The target is the bacterial Trp operon repressor, a helical protein that regulates tryptophan synthesis.

Target sequence: MEDGWRKELIELFASAKTKVEIKELLSVLLTPKEYEELAKRWQIVKRLIEGVPQREIKKELGASIATVTRGSREIQYGNGTFQKFYKRLEVRQTR

The starting binder: NPNEERRKELEEEMRRVDAMLAFLIELSKEIDKRREENPGDPERIDVLDFLEFVTLMMASYKMDRGEDIKEELEAL

In silico complex, binder last:
Amino acid sequence: MEDGWRKELIELFASAKTKVEIKELLSVLLTPKEYEELAKRWQIVKRLIEGVPQREIKKELGASIATVTRGSREIQYGNGTFQKFYKRLEVRQTR
Amino acid sequence: NPNEERRKELEEEMRRVDAMLAFLIELSKEIDKRREENPGDPERIDVLDFLEFVTLMMASYKMDRGEDIKEELEAL
Repeated sequence: MEDGWRKELIELFASAKTKVEIKELLSVLLTPKEYEELAKRWQIVKRLIEGVPQREIKKELGASIATVTRGSREIQYGNGTFQKFYKRLEVRQTR
Repeated sequence: NPNEERRKELEEEMRRVDAMLAFLIELSKEIDKRREENPGDPERIDVLDFLEFVTLMMASYKMDRGEDIKEELEAL
């Protein structure tokens, strides 16, 4: 990938002024399969934050043990971003 | 040779994974820079935080795919 093209893509994402603009960028840049895989990834992360045992997550979502184990490591070693957004979604799910 | 065709497919996919991870690392650095440039703008910070969340989700998924590719290549 050319450096100039990568810089333009970075600017495209980083210049987004609203969350809606970020959503729109994702919808045109991801294939439907990639979108499904991201959605599934978030479901794994949510259950890890909730304390669901890894074997149950694997059984429920059909994820490999390796995938669930790596998700647990990201929660353990991450900067808290996943936990922050989990709390935001939990508060907004009042209906 | 079916193993050789599968190996080529996996190696090409690994190159795309590596390119995407490099992009996501650079995007993360740019997010940090822009957060530092806008310390008194909570609406801008909130958008940058969401972009960071999306960036991390994409990186997490691509890192997992990269590890799966490595495992399959070693099994060929």

The site is mostly helical. It offers the target's hydrophobic F13, I22, L26, L38, W42, F82 and F85, along with charged residues such as E34, R41, R70 and R88. The binder meets it with two helices, and every mutation is made in the binder, on the working design, the best so far. Everything said here about structures and binding comes from computed predictions, not measurements.

## Position 56

We begin with L56→F, and predicted binding is essentially unchanged. The ring lies against the target's T81 and F82, as leucine did, so the extra bulk finds no new partner. We keep leucine.

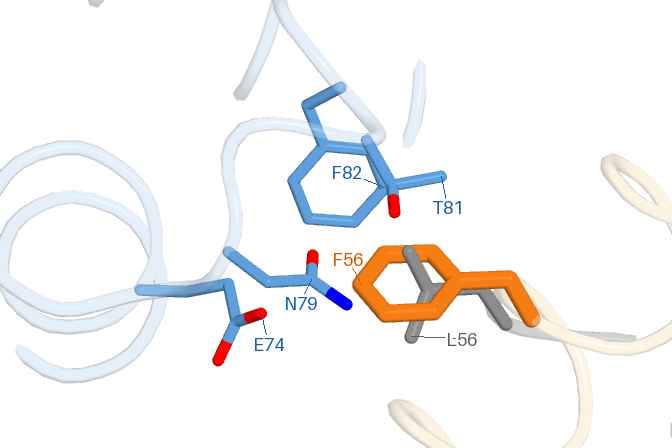
L56→F beside the target's T81 and F82, with the old side chain gray, the new one orange and target residues blue. Only one of the repeated predictions is pictured each time, with dashes for its possible hydrogen bonds; the discussion ignores those that don't recur across predictions.

## Position 51

With L51→V, predicted binding is greatly reduced. Leucine rests on the target's F13 and I22, whereas this variant cannot be placed reliably. Shorter valine may fail to reach them.

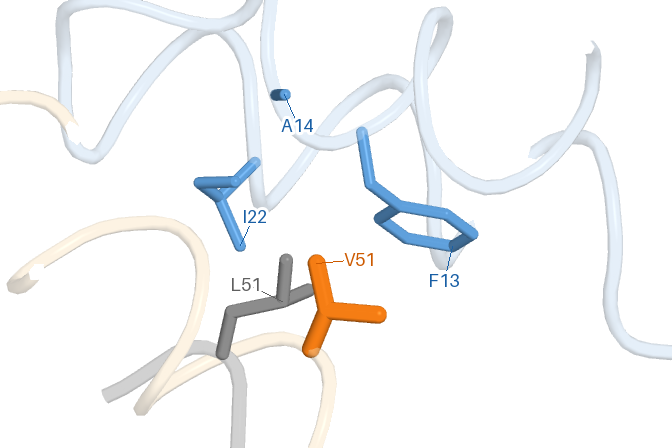
L51→V with the target's F13, A14 and I22.

## Position 47

V47→T leaves predicted binding much reduced. Valine sits against the target's K17 and T18. Threonine trades a methyl for a hydroxyl, which may be costly to bury, though there is no trustworthy pose to check.

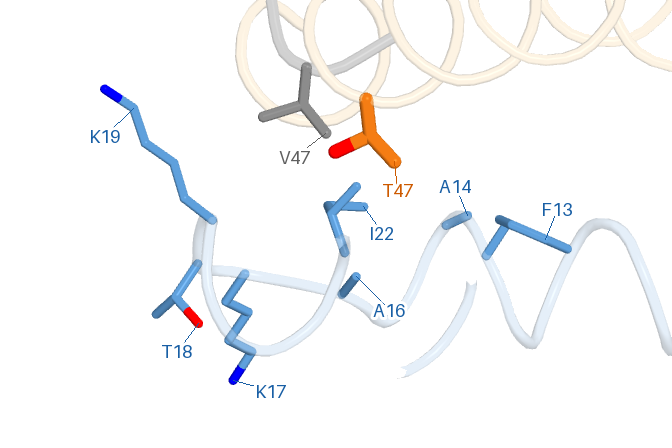
V47→T near the target's K17 and T18.

## Position 23

Next is F23→Y, and predicted binding is sharply reduced. Phenylalanine nestles among the target's R6, L9, I10 and F13. The variant's placement is uncertain, but this largely nonpolar patch may have no room or partner for a hydroxyl.

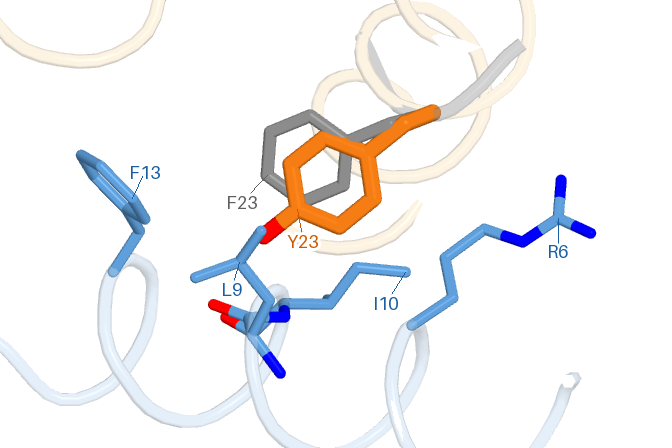
F23→Y, overlaid on the earlier pose, with the target's R6, L9, I10 and F13.

## Positions 51 and 57

Combining L51→Q with M57→E gives greatly reduced predicted binding, with no dependable pose. Leucine covered the target's F13 and I22, and methionine its L38, R41, W42 and F82. Both mutations bring polar groups to oily surfaces, so either could be responsible.

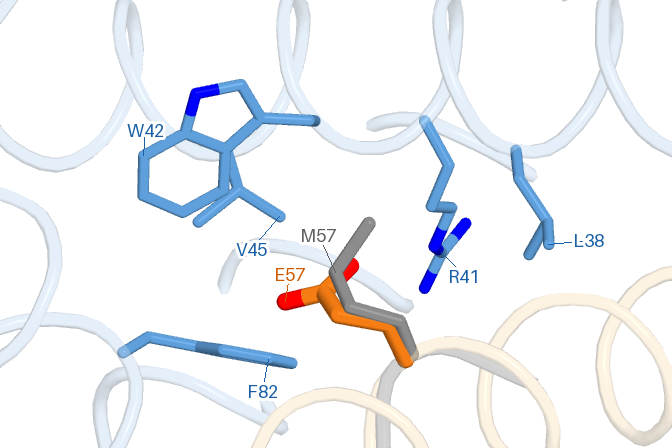
M57→E, overlaid on the earlier pose, with the target's L38, R41, W42 and F82.

## Positions 53 and 54

For F53→Y with V54→I, predicted binding is reduced. Isoleucine keeps valine's contact with the target's L26. Tyrosine retains W42 and reaches L89, but gives up T81, F82 and F85. That shift is a plausible cause, although the mutations are not tested separately.

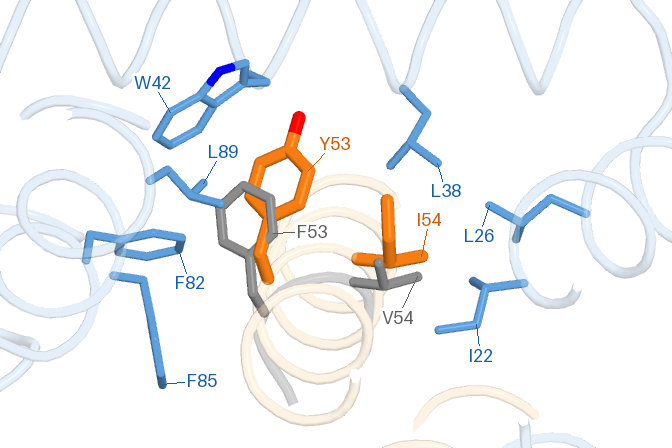
F53→Y and V54→I among the target's L26, W42, F82, F85 and L89.

## Position 26

Predicted binding is strongly reduced by E26→D. Glutamate lies along the target's R6 and I10 and forms a salt bridge with R6. Aspartate keeps the charge on a shorter arm, so reach may matter, but the modelled complex is too uncertain to tell.

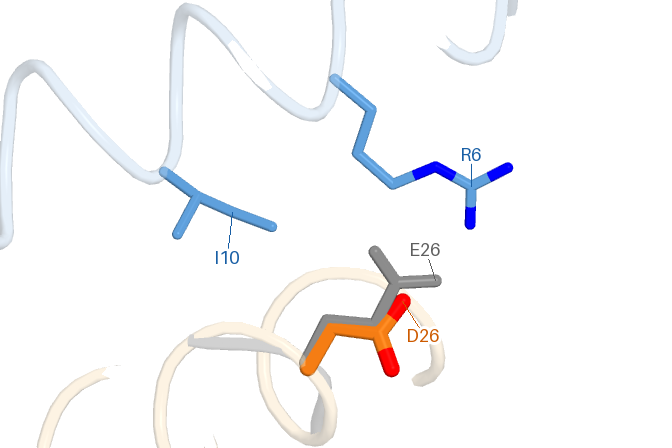
E26→D, overlaid on the earlier pose, with the target's R6 and I10.

## Positions 44 and 67

R44→Q together with E67→R leaves predicted binding reduced. R44 hydrogen-bonds to the target's backbone at A14 and A16, which glutamine only grazes. Meanwhile, the new arginine puts a positive charge near the target's R70, where glutamate used to rest. Both could contribute.

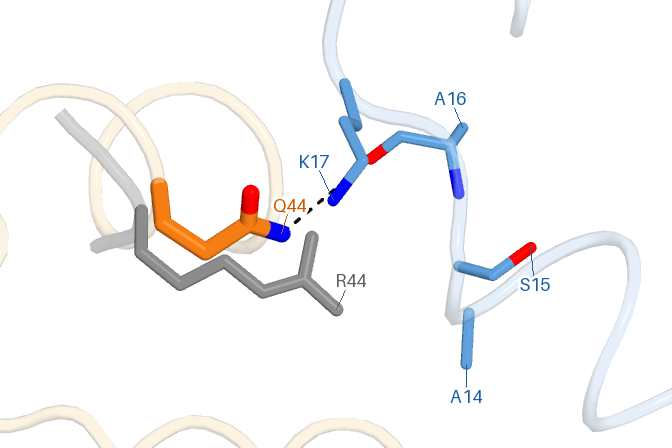
R44→Q beside the target's A14, S15, A16 and K17.

## Positions 53 and 68

When we pair F53→E with D68→E, predicted binding is greatly reduced. Phenylalanine's packing against the target's W42, T81, F82 and F85 dwindles to a brush with W42, and position 68 loses its salt bridge to R70. A carboxylate seems a poor match for that aromatic cluster, but we cannot apportion the loss.

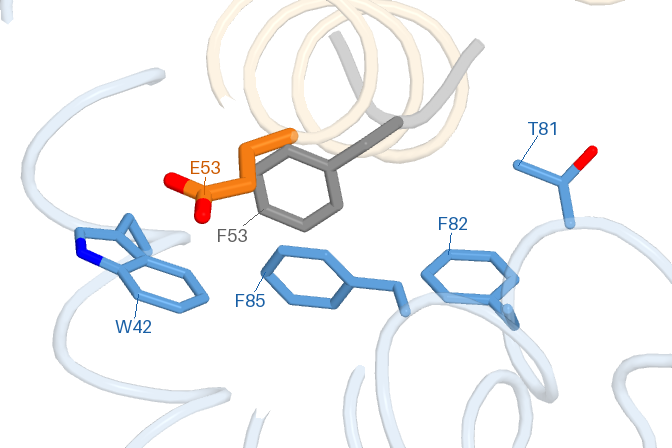
F53→E with the target's W42, T81, F82 and F85.

## Position 57

With M57→L, predicted binding is improved. Leucine touches the same target residues: L38, R41, W42 and F82. Being branched and less flexible, it may fit them at a lower cost in lost motion. Nearby, the binder's Y61 gains contact with R41 and its D64 a hydrogen bond to T67, while its K62 loses a salt bridge to E34. This becomes the working design.

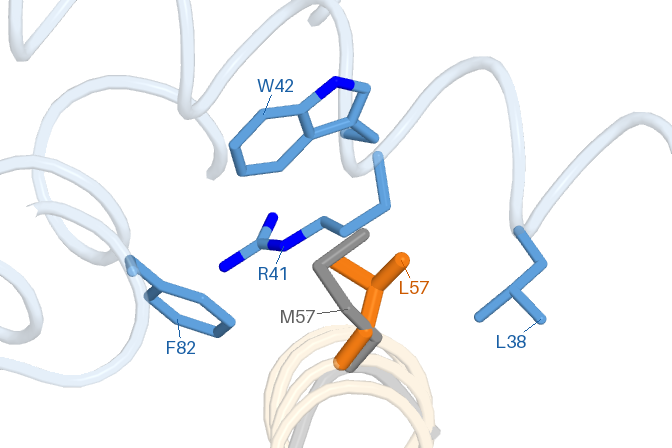
M57→L among the target's L38, R41, W42 and F82.

## Positions 58 and 68

Now take M58→L with D68→N: predicted binding is improved. Leucine keeps the target's L38 and exchanges L26 for L30, while asparagine replaces the salt bridge to R70 with a hydrogen bond. Elsewhere, the binder's M20 meets L29, its R34 hydrogen-bonds to S15, and its K62 regains E34. Neither mutation can be credited alone, and we carry both forward.

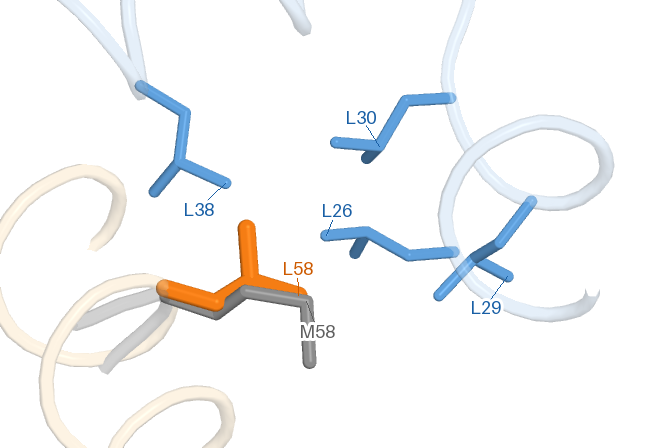
M58→L with the target's L26, L29, L30 and L38.

## Positions 46 and 57

D46→N plus L57→F results in much reduced predicted binding. Aspartate's salt bridges to the target's K19 and R88 give way to a hydrogen bond with R88. Phenylalanine keeps leucine's partners, but the binder's F53 loses T81. Lost charge pairing, crowding by the ring, or both may be at work.

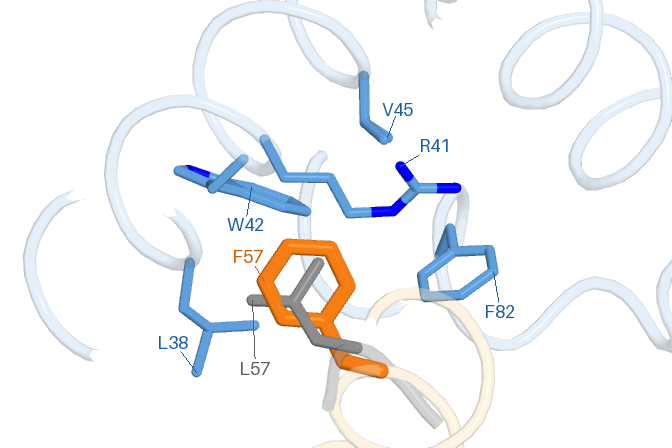
L57→F among the target's L38, R41, W42 and F82.

## Positions 51 and 61

Under L51→Q and Y61→R, predicted binding is sharply reduced. Glutamine still touches the target's I22, but swaps packing on F13 for a hydrogen bond to its backbone. Arginine forms a salt bridge with E37 and loses tyrosine's contact with R41. The new polar bonds apparently do not repay the lost packing.

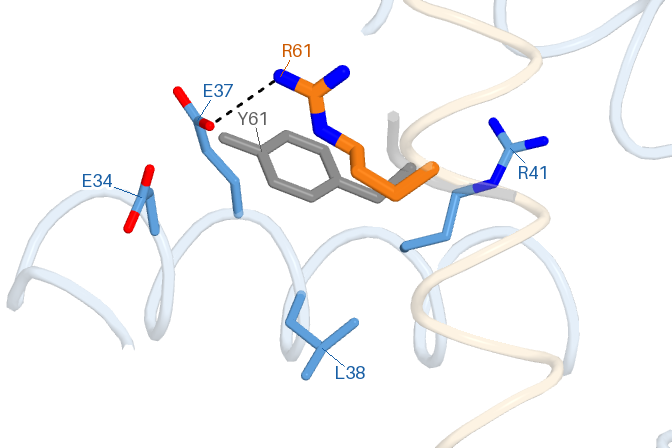
Y61→R near the target's E34, E37, L38 and R41.

## Position 50

F50→Y leaves predicted binding about the same. Either ring lies against the target's K19, I22, K23 and F85, and the flanking lysines may make a hydroxyl easy to accommodate. The working design keeps phenylalanine.

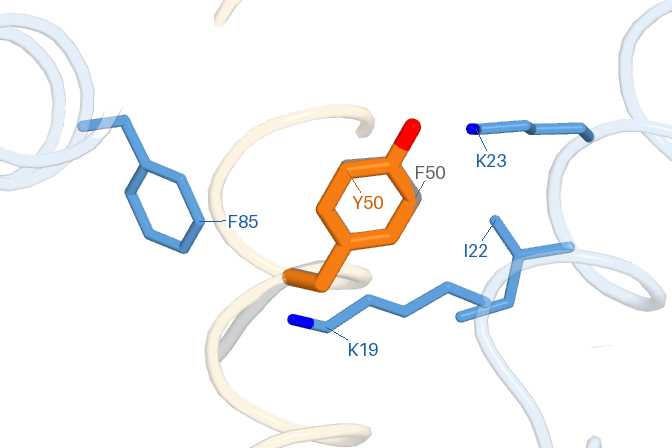
F50→Y with the target's K19, I22, K23 and F85.

## Positions 53 and 64

Predicted binding is greatly reduced by F53→S with D64→E. Of phenylalanine's target partners, little serine retains only W42, probably leaving a gap. Glutamate preserves the salt bridges to R41 and R70 but loses aspartate's hydrogen bond to T67, so it may share the blame.

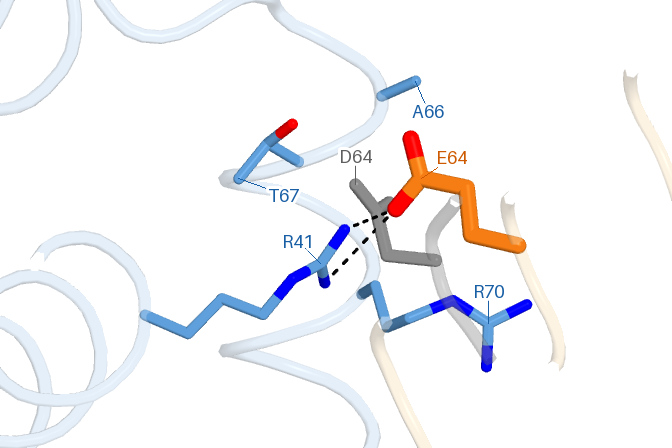
D64→E beside the target's R41, T67 and R70.

## Position 27

With L27→W, predicted binding is severely reduced. Leucine leans on the target's F13, and tryptophan may be too large for that space. Without a credible pose, this remains a guess.

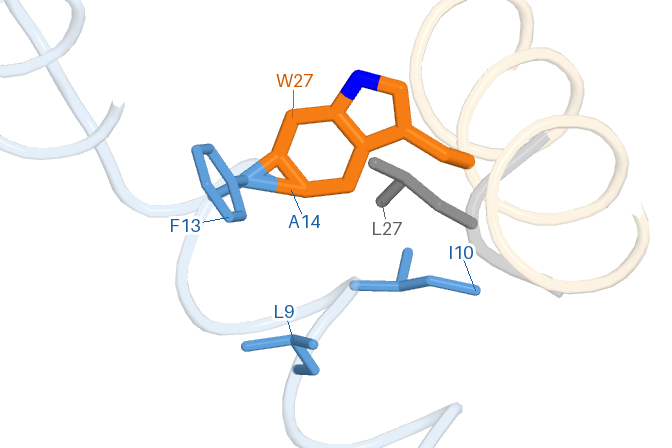
L27→W, overlaid on the earlier pose, with the target's I10, F13 and A14.

## What the target wants

The best design carries M57→L, M58→L and D68→N. Its predicted binding is greatly improved over the start, and its interface is modelled with confidence.

Final sequence: NPNEERRKELEEEMRRVDAMLAFLIELSKEIDKRREENPGDPERIDVLDFLEFVTLLLASYKMDRGENIKEELEAL

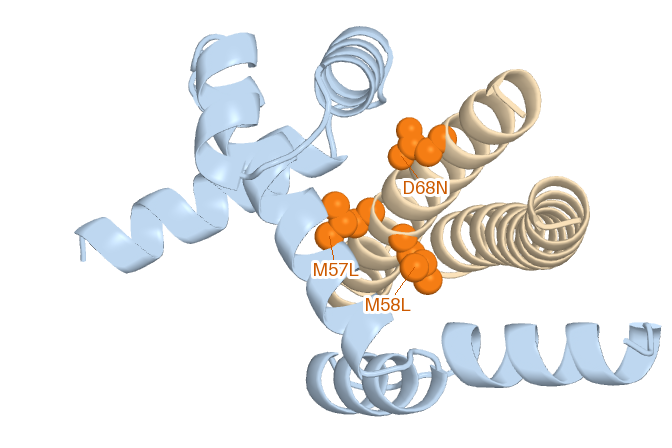
The final complex, with the target pale blue, the binder pale orange and the mutated side chains as orange spheres.

The predictions favor a closely fitted hydrophobic core. On the binder, that means F23, L27 and L51 around the target's F13, V47 against its K17 and T18, F53 in its aromatic cluster, and L57 and L58 on its L38. Positions 50 and 56 are more forgiving, accepting tyrosine and phenylalanine respectively.

Around that core, they favor keeping glutamate at binder position 26, aspartate at 46 facing the target's K19 and R88, and aspartate at 64 facing its R41 and R70, with neutral asparagine at 68. Apart from position 26, this evidence comes from paired mutations, as does the case for F53 and L58.

What the predictions discourage is polar groups in the core, a shorter side chain at 26 or 51, tryptophan at 27 and, more tentatively, positive charge beside the target's R70.